# Mutations in a nanobody directed at a Streptomyces NIPSNAP protein

Target, a NIPSNAP domain-containing protein from an unclassified Streptomyces: MITCHLRYEIDPRQVSAFEEYVTGWIPIVNRLGGTHHGCFLPSEGANDIAYALFSFPSLAAYESYREAIRRDAEARGLWQLSEQTGCIRRFDRTFLRPVTGVTGARATA

Starting nanobody (VHH): QVQLQESGGGLVQAGGSLRLSCTYSGQINRFSKMGWFRQAPGKERETVATIFSLAGVTQYADAVKGRFTISRDNAKDTVYLEMNSLKPEDTAVYYCASLRLVGYYWSVYNWGQGTQVTVSS

In silico complex, binder last:
Amino acid sequence: MITCHLRYEIDPRQVSAFEEYVTGWIPIVNRLGGTHHGCFLPSEGANDIAYALFSFPSLAAYESYREAIRRDAEARGLWQLSEQTGCIRRFDRTFLRPVTGVTGARATA
Amino acid sequence: QVQLQESGGGLVQAGGSLRLSCTYSGQINRFSKMGWFRQAPGKERETVATIFSLAGVTQYADAVKGRFTISRDNAKDTVYLEMNSLKPEDTAVYYCASLRLVGYYWSVYNWGQGTQVTVSS
């Protein structure tokens, strides 16, 4: 299991467009073999930093996902949204090893 | 709540054109899409086209790509489906819908009543 951590530097004037962008990735990640853990927008503090987290069974599964999104119509639409609005200024992608025994845990009420 | 009302269906010859309209009331907010779906007799309802609520980015089923155009007029609270080069296999009841993300997938929040499109050869 490998977890992808995305840190976005966004245009604070385009938070609504960015929110639509990151929300749209949730079903794409999940149908292409991943598990999306959530998206997090600026709240208190910096007004231009956002995060997303998702996991894949392996780096090989992540590579297959990257190839699949190049042909995916929904992914293409989200890239067009990003280009048209300029909502993402830059991002950093980091791959992490999740702690064993809590992998795939969901919030319980 | 979003209420949806379709119009513009009818009978048309193959190669012809129709424009469907969907007027909505209530707020179409962020995290949502609007879409057109269709259901032919004896088949399951399928996605035709969707449009994101904010940026207006569009997505199409392969069967309609290049022939159909989804668009939105925010001043009139209306979503359109412009259908060109119609084929008999496009015959169906067409539904407007609002979509929300539920868990990991887009789910229809509200359906319109539907409008019949019949394409004769």
């Amino acid at each position: 299991m490998i977890t992808c951590h995305l840190r976005y530097e966004i245009d604070p004037r385009q938070v609504s467009a960015f929110e639509e962008y990151v929300t749209g990735w949730i079903p794409i990640v999940n149908r292409l073999g991943g598990t999306h853990h959530g998206c997090f927008l600026p709240s208190e503090g910096a007004n231009d930093i956002a995060y997303a987290l998702f996991s894949f069974p392996s780096l090989a599964a992540y590579e297959s996902y990257r190839e699949a999104i190049r042909r995916d119509a929904e992914a293409r639409g989200l890239w067009q949204l990003s280009e048209q609005t300029g909502c993402i200024r830059r991002f950093d992608r980091t791959f992490l090893r999740p702690v064993t025994g809590v992998t795939g845990a969901r919030a319980t009420a | 709540q979003v209420q949806l009302q379709e119009s513009g269906g009818g009978l048309v010859q193959a190669g012809g054109s129709l424009r469907l309209s969907c007027t909505y009331s209530g707020q179409i907010n962020r995290f949502s899409k609007m879409g057109w779906f269709r259901q032919a007799p004896g088949k399951e309802r399928e996605t035709v086209a969707t449009i994101f609520s904010l940026a207006g980015v569009t997505q199409y089923a392969d069967a309609v790509k290049g022939r159909f155009t989804i668009s939105r007029d925010n001043a009139k609270d209306t979503v359109y489906l412009e259908m060109n080069s119609l084929k008999p296999e496009d015959t169906a009841v067409y539904y407007c819908a609002s979509l929300r993300l539920v868990g990991y997938y887009w789910s229809v929040y509200n359906w319109g009543q539907g409008t019949q499109v019949t394409v004769s050869s």

The site comprised helical target residues from Ser16 to Asn30 and from Ala73 to Thr85, plus the strand residues Thr35 and His36. All structures and binding outcomes were computed, not measured. Nanobody numbering is sequential, and each mutant was compared with the parent sequence, the best design up to that point.

## Ser53Met + Tyr105Glu

The binder carrying Ser53Met + Tyr105Glu was predicted to underperform the starting sequence. The mutations added a flexible hydrophobe to CDR2 and a negative charge to CDR3. Neither design docked convincingly, so contacts could not explain the difference.

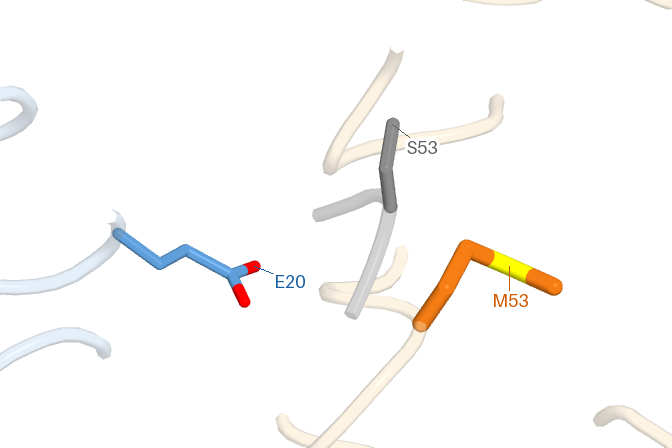
Ser53Met near target Glu20, with the old side chain gray, the new one orange and target residues blue. Only one of the repeated predictions is pictured each time, with dashes for its possible hydrogen bonds; the text goes by what most predictions agree on, which may be fewer bonds.

## Phe52Leu + Leu101Val

Due to Phe52Leu + Leu101Val, the predicted interaction was greatly reinforced. A defined pose emerged, with CDR3 Val101 packed against target Thr23, Ile26 and Pro27, and CDR2 Leu52 grazing target Glu20 and Leu78. Compact valine plausibly suited that largely nonpolar helical patch, although neither mutation was tested alone. Both were carried forward.

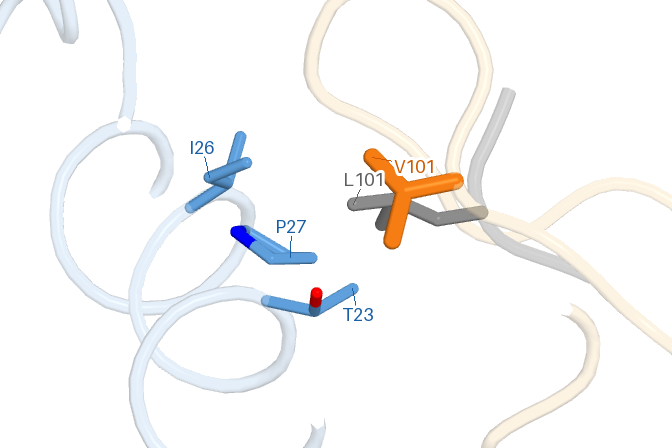
Leu101Val with target Thr23, Ile26 and Pro27.

## Ser53Tyr + Leu54Trp + Ala55Asn

For Ser53Tyr + Leu54Trp + Ala55Asn, the model expected binding to fall sharply. In the parent, the backbone at positions 54 and 55 hydrogen-bonded to target Glu20, and both residues packed against target Leu81. The mutant had no reliable pose, perhaps because larger side chains crowded this close approach.

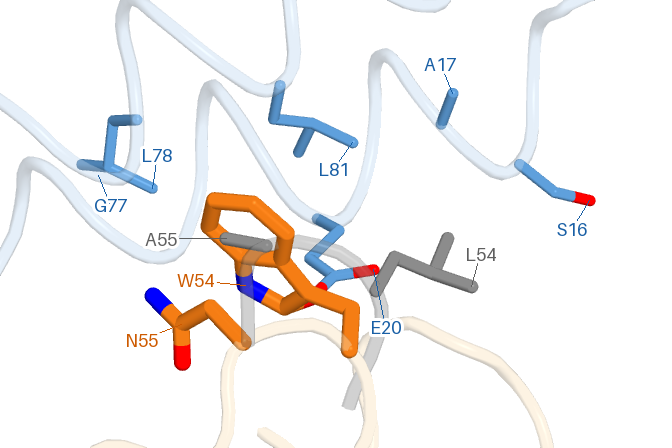
Leu54Trp and Ala55Asn with target Ala17, Glu20 and Leu81.

## Leu54Val + Val57Ile

With Leu54Val + Val57Ile installed, the nanobody was predicted to be an inferior binder. Val54 kept the backbone bond to target Glu20 but lost leucine's packing on Ala17 and Leu81. Ile57 retained target Gly77 but not Glu74, and binder Ser32 stopped packing on Glu20. Thinner packing probably accounted for the decline.

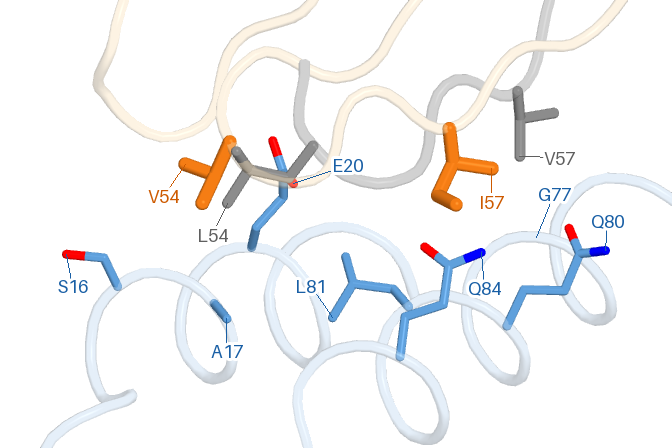
Leu54Val and Val57Ile with target Ala17, Glu20, Gly77 and Leu81.

## Val57Met + Gly103Met

With Val57Met + Gly103Met, predicted binding came out far weaker, and no dependable pose remained. Val57 had rested on target Glu74 and Gly77, while Gly103 had brushed target Ile26. Either site may have lacked room for a long methionine.

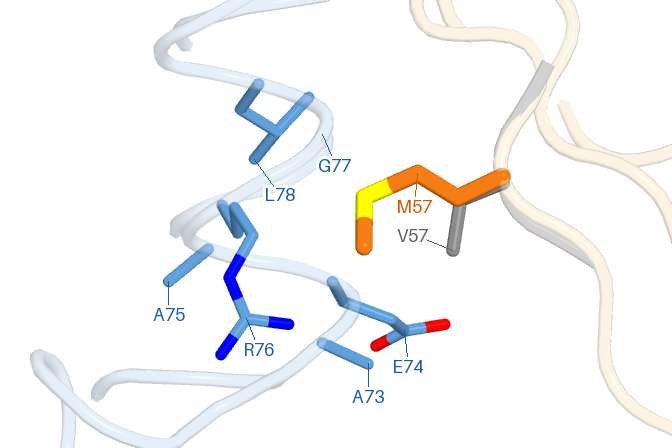
Val57Met, overlaid on the parent pose, with target Glu74 and Gly77.

## Leu54Tyr + Val101Gln + Tyr104Leu

The mutant carrying Leu54Tyr + Val101Gln + Tyr104Leu was predicted to fall far short of the parent sequence. Tyr104 had packed on target Asn30 and His36 and hydrogen-bonded to the His36 backbone, which a leucine side chain cannot do. Gln101 also brought polarity to the Ile26–Pro27 patch, and Tyr54 added bulk near target Glu20. Docking became uncertain, leaving the individual effects unresolved.

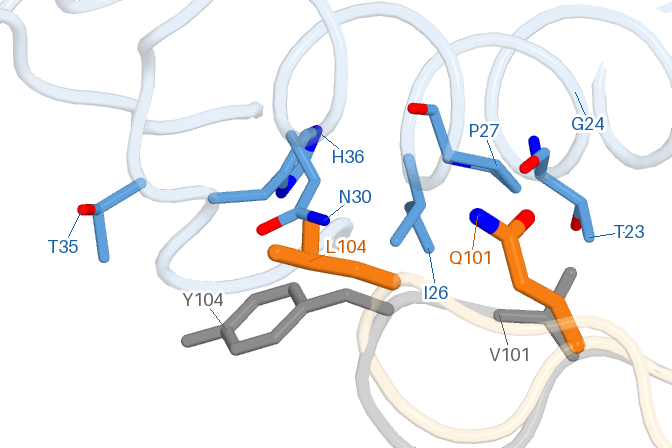
Tyr104Leu and Val101Gln, overlaid on the parent pose, with target Ile26, Pro27, Asn30 and His36.

## Ser32Val + Leu54Thr

After Ser32Val + Leu54Thr, the modelled interaction was essentially undisturbed. CDR1 position 32 lost its contact with target Glu20. Thr54 gave up leucine's packing but kept the backbone bond and added a side-chain hydrogen bond to Glu20, while binder Leu52 settled against target Leu78. Gains and losses apparently balanced, and the parent was retained.

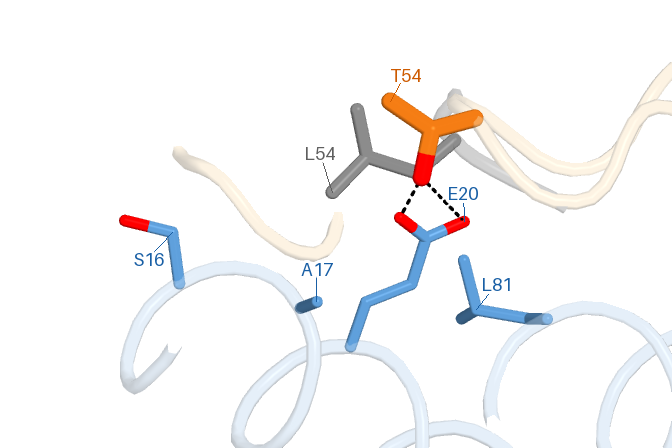
Leu54Thr with target Ser16, Ala17, Glu20 and Leu81.

## Leu52Tyr + Leu54Val + Tyr105Leu

For Leu52Tyr + Leu54Val + Tyr105Leu, the model expected binding to rise greatly. Tyr52 packed on target Glu20, Leu78 and Leu81, plausibly filling space between the helices that leucine had left open. Val54 lay against target Ser16, Ala17 and Glu20, keeping its backbone bond. Leu105 only skimmed target Pro27, forfeiting tyrosine's hydrogen bond to Asn30.

Elsewhere, binder Val57 shifted from target Glu74 to Leu81, and binder Gln59 bonded to the target Ala73 backbone. The salt bridge from binder Lys33 to Glu74 was lost, as was Ser32's packing on Glu20. Leu54Val had earlier appeared in a poorer mutant, so its value may have depended on context. All three mutations were carried forward.

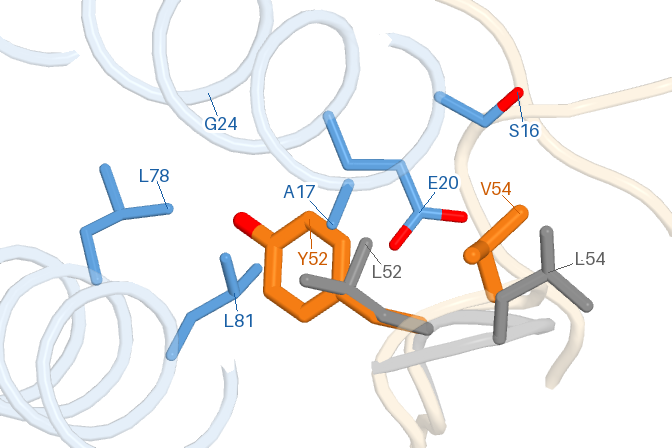
Leu54Val and Leu52Tyr, with the old binder overlaid on the new pose, beside target Ala17, Glu20, Leu78 and Leu81.

## Val101Gln + Leu105Phe

With Val101Gln + Leu105Phe installed, the nanobody was predicted to be a much poorer binder. Gln101 retained only target Pro27 from valine's patch, Phe105 moved to target Arg31, and binder Tyr104 lost its bond to target His36. Binder Arg30 and Lys33 gained salt bridges to target Glu19 and Glu74, respectively, which evidently did not compensate.

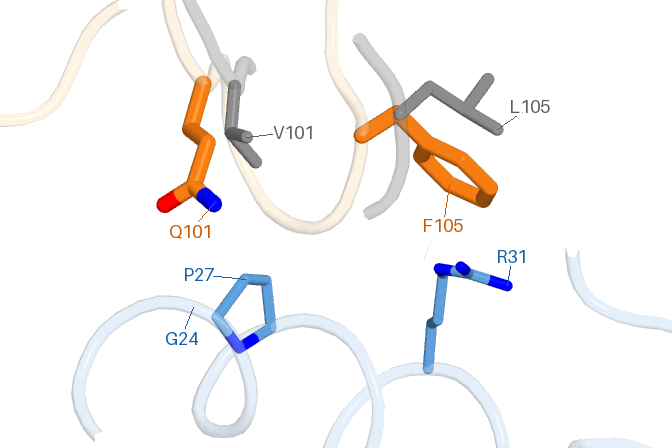
Val101Gln and Leu105Phe, with the old binder overlaid on the new pose, beside target Pro27 and Arg31.

## Gln59Gly + Tyr104Trp

With Gln59Gly + Tyr104Trp, computed binding came out far weaker. Gly59 lost glutamine's bond to the target Ala73 backbone and its packing on Glu74. Trp104 spread across target Ile26, Asn30, His36 and His37 but made no bond to the His36 backbone. Broader packing seemingly could not replace these polar anchors.

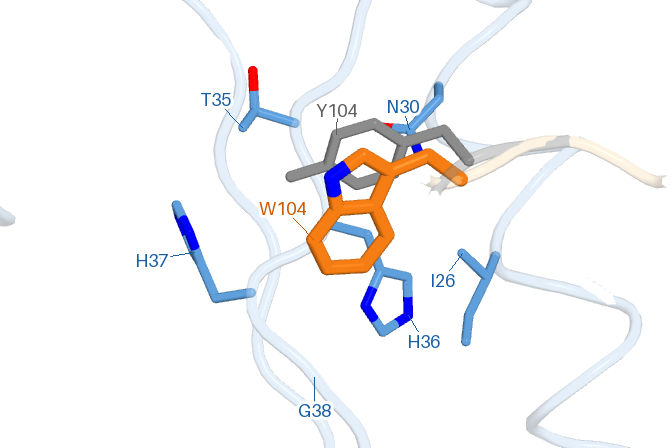
Tyr104Trp with target Ile26, Asn30, His36 and His37.

## Ser53Phe + Ala55Phe

The binder carrying Ser53Phe + Ala55Phe was predicted to underperform the parent by a wide margin and had no settled pose. Both original residues had bonded to target Glu20 through their backbones, and the rings may have kept the loop from approaching closely enough.

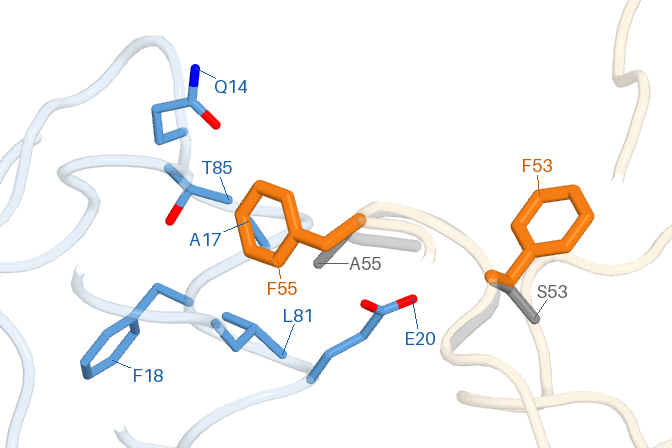
Ala55Phe and Ser53Phe, overlaid on the parent pose, with target Ala17, Glu20 and Leu81.

## Tyr104Asp + Leu105Phe

Due to Tyr104Asp + Leu105Phe, the predicted interaction was severely undermined. The short, charged Asp104 still touched target Asn30 but lost both packing and hydrogen bonding with His36. Phe105, like leucine, merely grazed target Pro27, making position 104 the likelier cause.

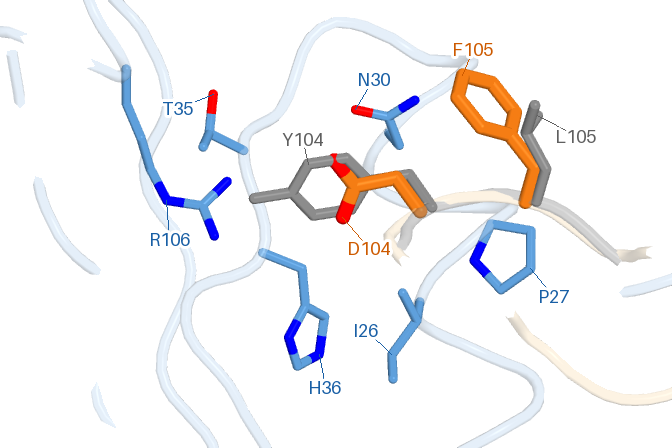
Tyr104Asp and Leu105Phe with target Pro27, Asn30 and His36.

## Ser32Gly + Val57Pro

For Ser32Gly + Val57Pro, the model expected binding to drop steeply, and it found no convincing pose. Ser32 had lightly touched target Glu20 and Thr23, whereas Val57 had packed on target Gly77 and Leu81. Proline may have distorted CDR2, and glycine may have loosened CDR1.

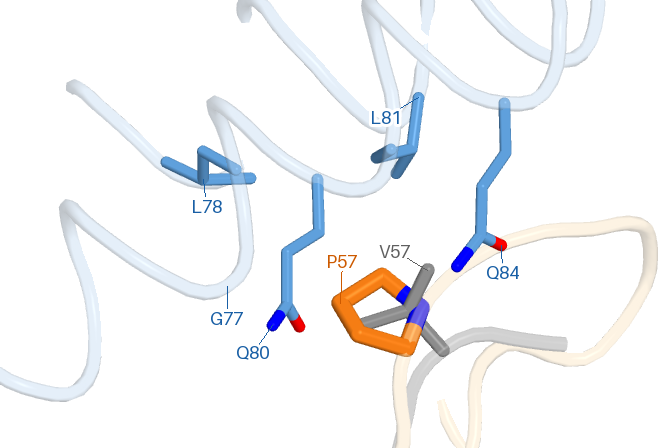
Val57Pro, overlaid on the parent pose, with target Gly77 and Leu81.

## Tyr52Trp + Val54Leu

With Tyr52Trp + Val54Leu installed, the nanobody was predicted to be a far inferior binder. Trp52 kept target Leu78 but traded Glu20 and Leu81 for Gly24 and Glu74, hydrogen-bonding to the latter. Leu54 resumed its earlier contacts, and the Lys33 salt bridge returned. However, binder Ser53 and Gln59 lost their bonds to target Glu20 and Ala73, suggesting that CDR2 had been displaced.

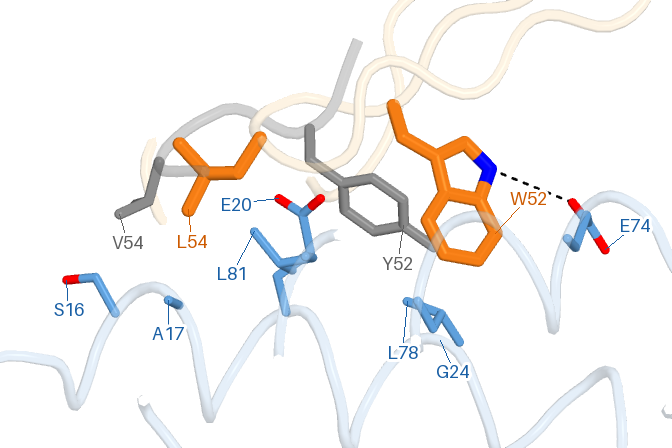
Tyr52Trp and Val54Leu with target Glu20, Gly24, Glu74, Leu78 and Leu81.

## Ser32Lys + Tyr52Leu + Gly103Arg

With Ser32Lys + Tyr52Leu + Gly103Arg, predicted binding came out much weaker. Lys32 packed on target Glu19 and Thr23 and formed a salt bridge with Glu19, while Arg103, like glycine, only brushed target Ile26. Leu52 scarcely reached target Glu20, Leu78 and Leu81, and this loss of tyrosine's packing probably outweighed the new charge pair.

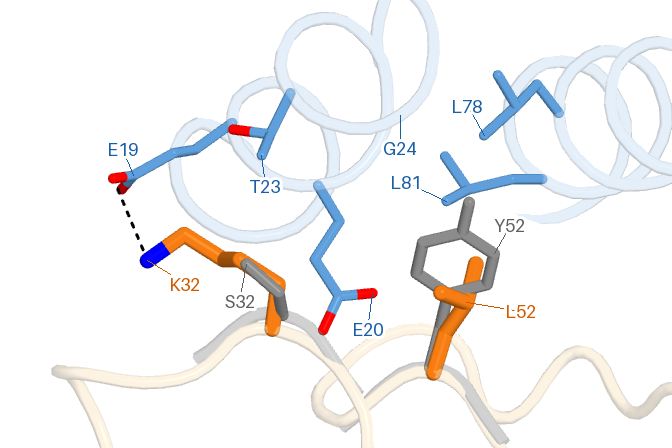
Tyr52Leu and Ser32Lys with target Glu19, Glu20, Leu78 and Leu81.

## Val54Trp + Ala55Tyr + Val101Tyr

The mutant carrying Val54Trp + Ala55Tyr + Val101Tyr was predicted to trail the parent badly. It adopted a different pose, although the backbone bonds from positions 54 and 55 to target Glu20 survived. Trp54 reached target Gln84 and Thr85, Tyr55 moved from target Leu81 to Gly77, and Tyr101 left valine's patch for target Val15 and Ser16. The rings were probably too large for the original arrangement.

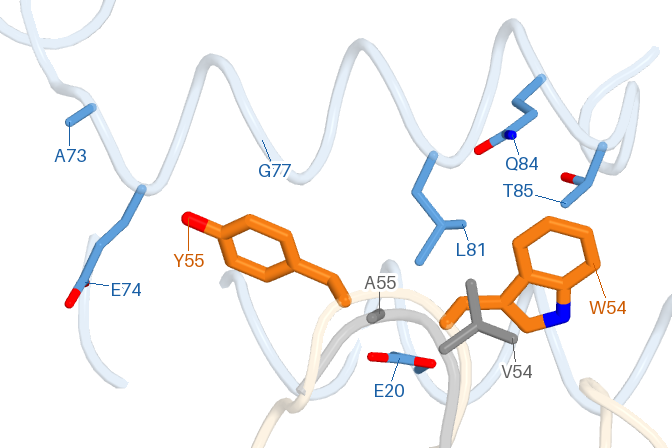
Val54Trp and Ala55Tyr, with the old binder overlaid on the new pose, beside target Glu20, Gly77, Leu81 and Gln84.

## Ser32Leu + Ser53Ile

Due to Ser32Leu + Ser53Ile, the predicted interaction was reinforced. Leu32 packed on target Glu20 and Thr23, which serine had only skimmed, and Ile53 preserved the backbone bond to Glu20. Leucine's reach to the nonpolar parts of those side chains was the likelier benefit, though it was not isolated. Both mutations were carried forward.

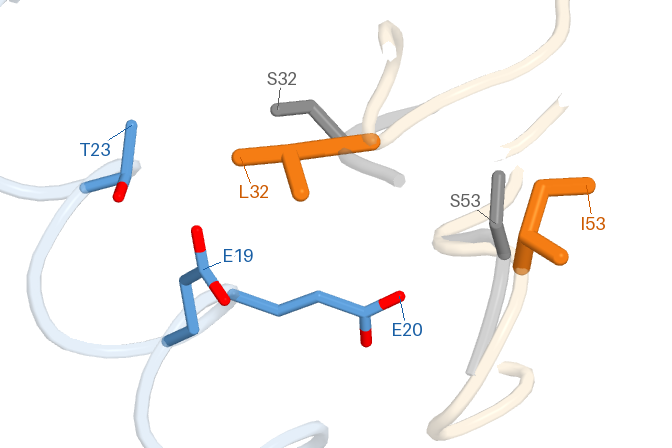
Ser32Leu and Ser53Ile with target Glu19, Glu20 and Thr23.

## The resulting design and the target's preferences

The best design overall combined Ser32Leu, Phe52Tyr, Ser53Ile, Leu54Val, Leu101Val and Tyr105Leu. It had a confidently modelled interface and was predicted to bind far better than the starting nanobody.

Final sequence: QVQLQESGGGLVQAGGSLRLSCTYSGQINRFLKMGWFRQAPGKERETVATIYIVAGVTQYADAVKGRFTISRDNAKDTVYLEMNSLKPEDTAVYYCASLRVVGYLWSVYNWGQGTQVTVSS

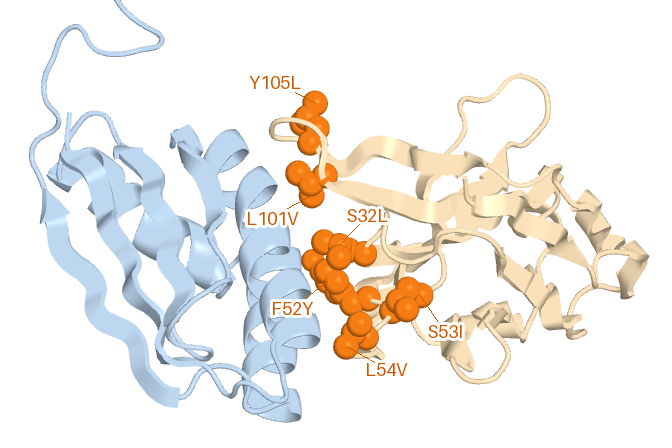
The final complex, with the target pale blue, the binder pale orange and side chains differing from the start as orange spheres.

The predictions favored a CDR2 whose backbone at positions 53–55 hydrogen-bonded to target Glu20, with nonaromatic Ile53, Val54 and Ala55. Around it, they favored Tyr52 against target Leu78 and Leu81, compact Val57 against Gly77 and Leu81, Gln59 bonding to the Ala73 backbone, and Leu32 covering Glu20 and Thr23. In CDR3, they favored the small hydrophobe Val101 on target Thr23, Ile26 and Pro27, and Tyr104 for both packing and hydrogen bonding at His36. The unchanged binder Trp106 also packed on Pro27.

Mutants with aromatic residues at binder positions 53–55, tryptophan at 52, methionine or proline at 57, glutamine or tyrosine at 101, or any tested replacement of Tyr104 were disfavored, and added salt bridges did not offset lost packing. Because mutations were always combined, these preferences were inferences rather than isolated effects.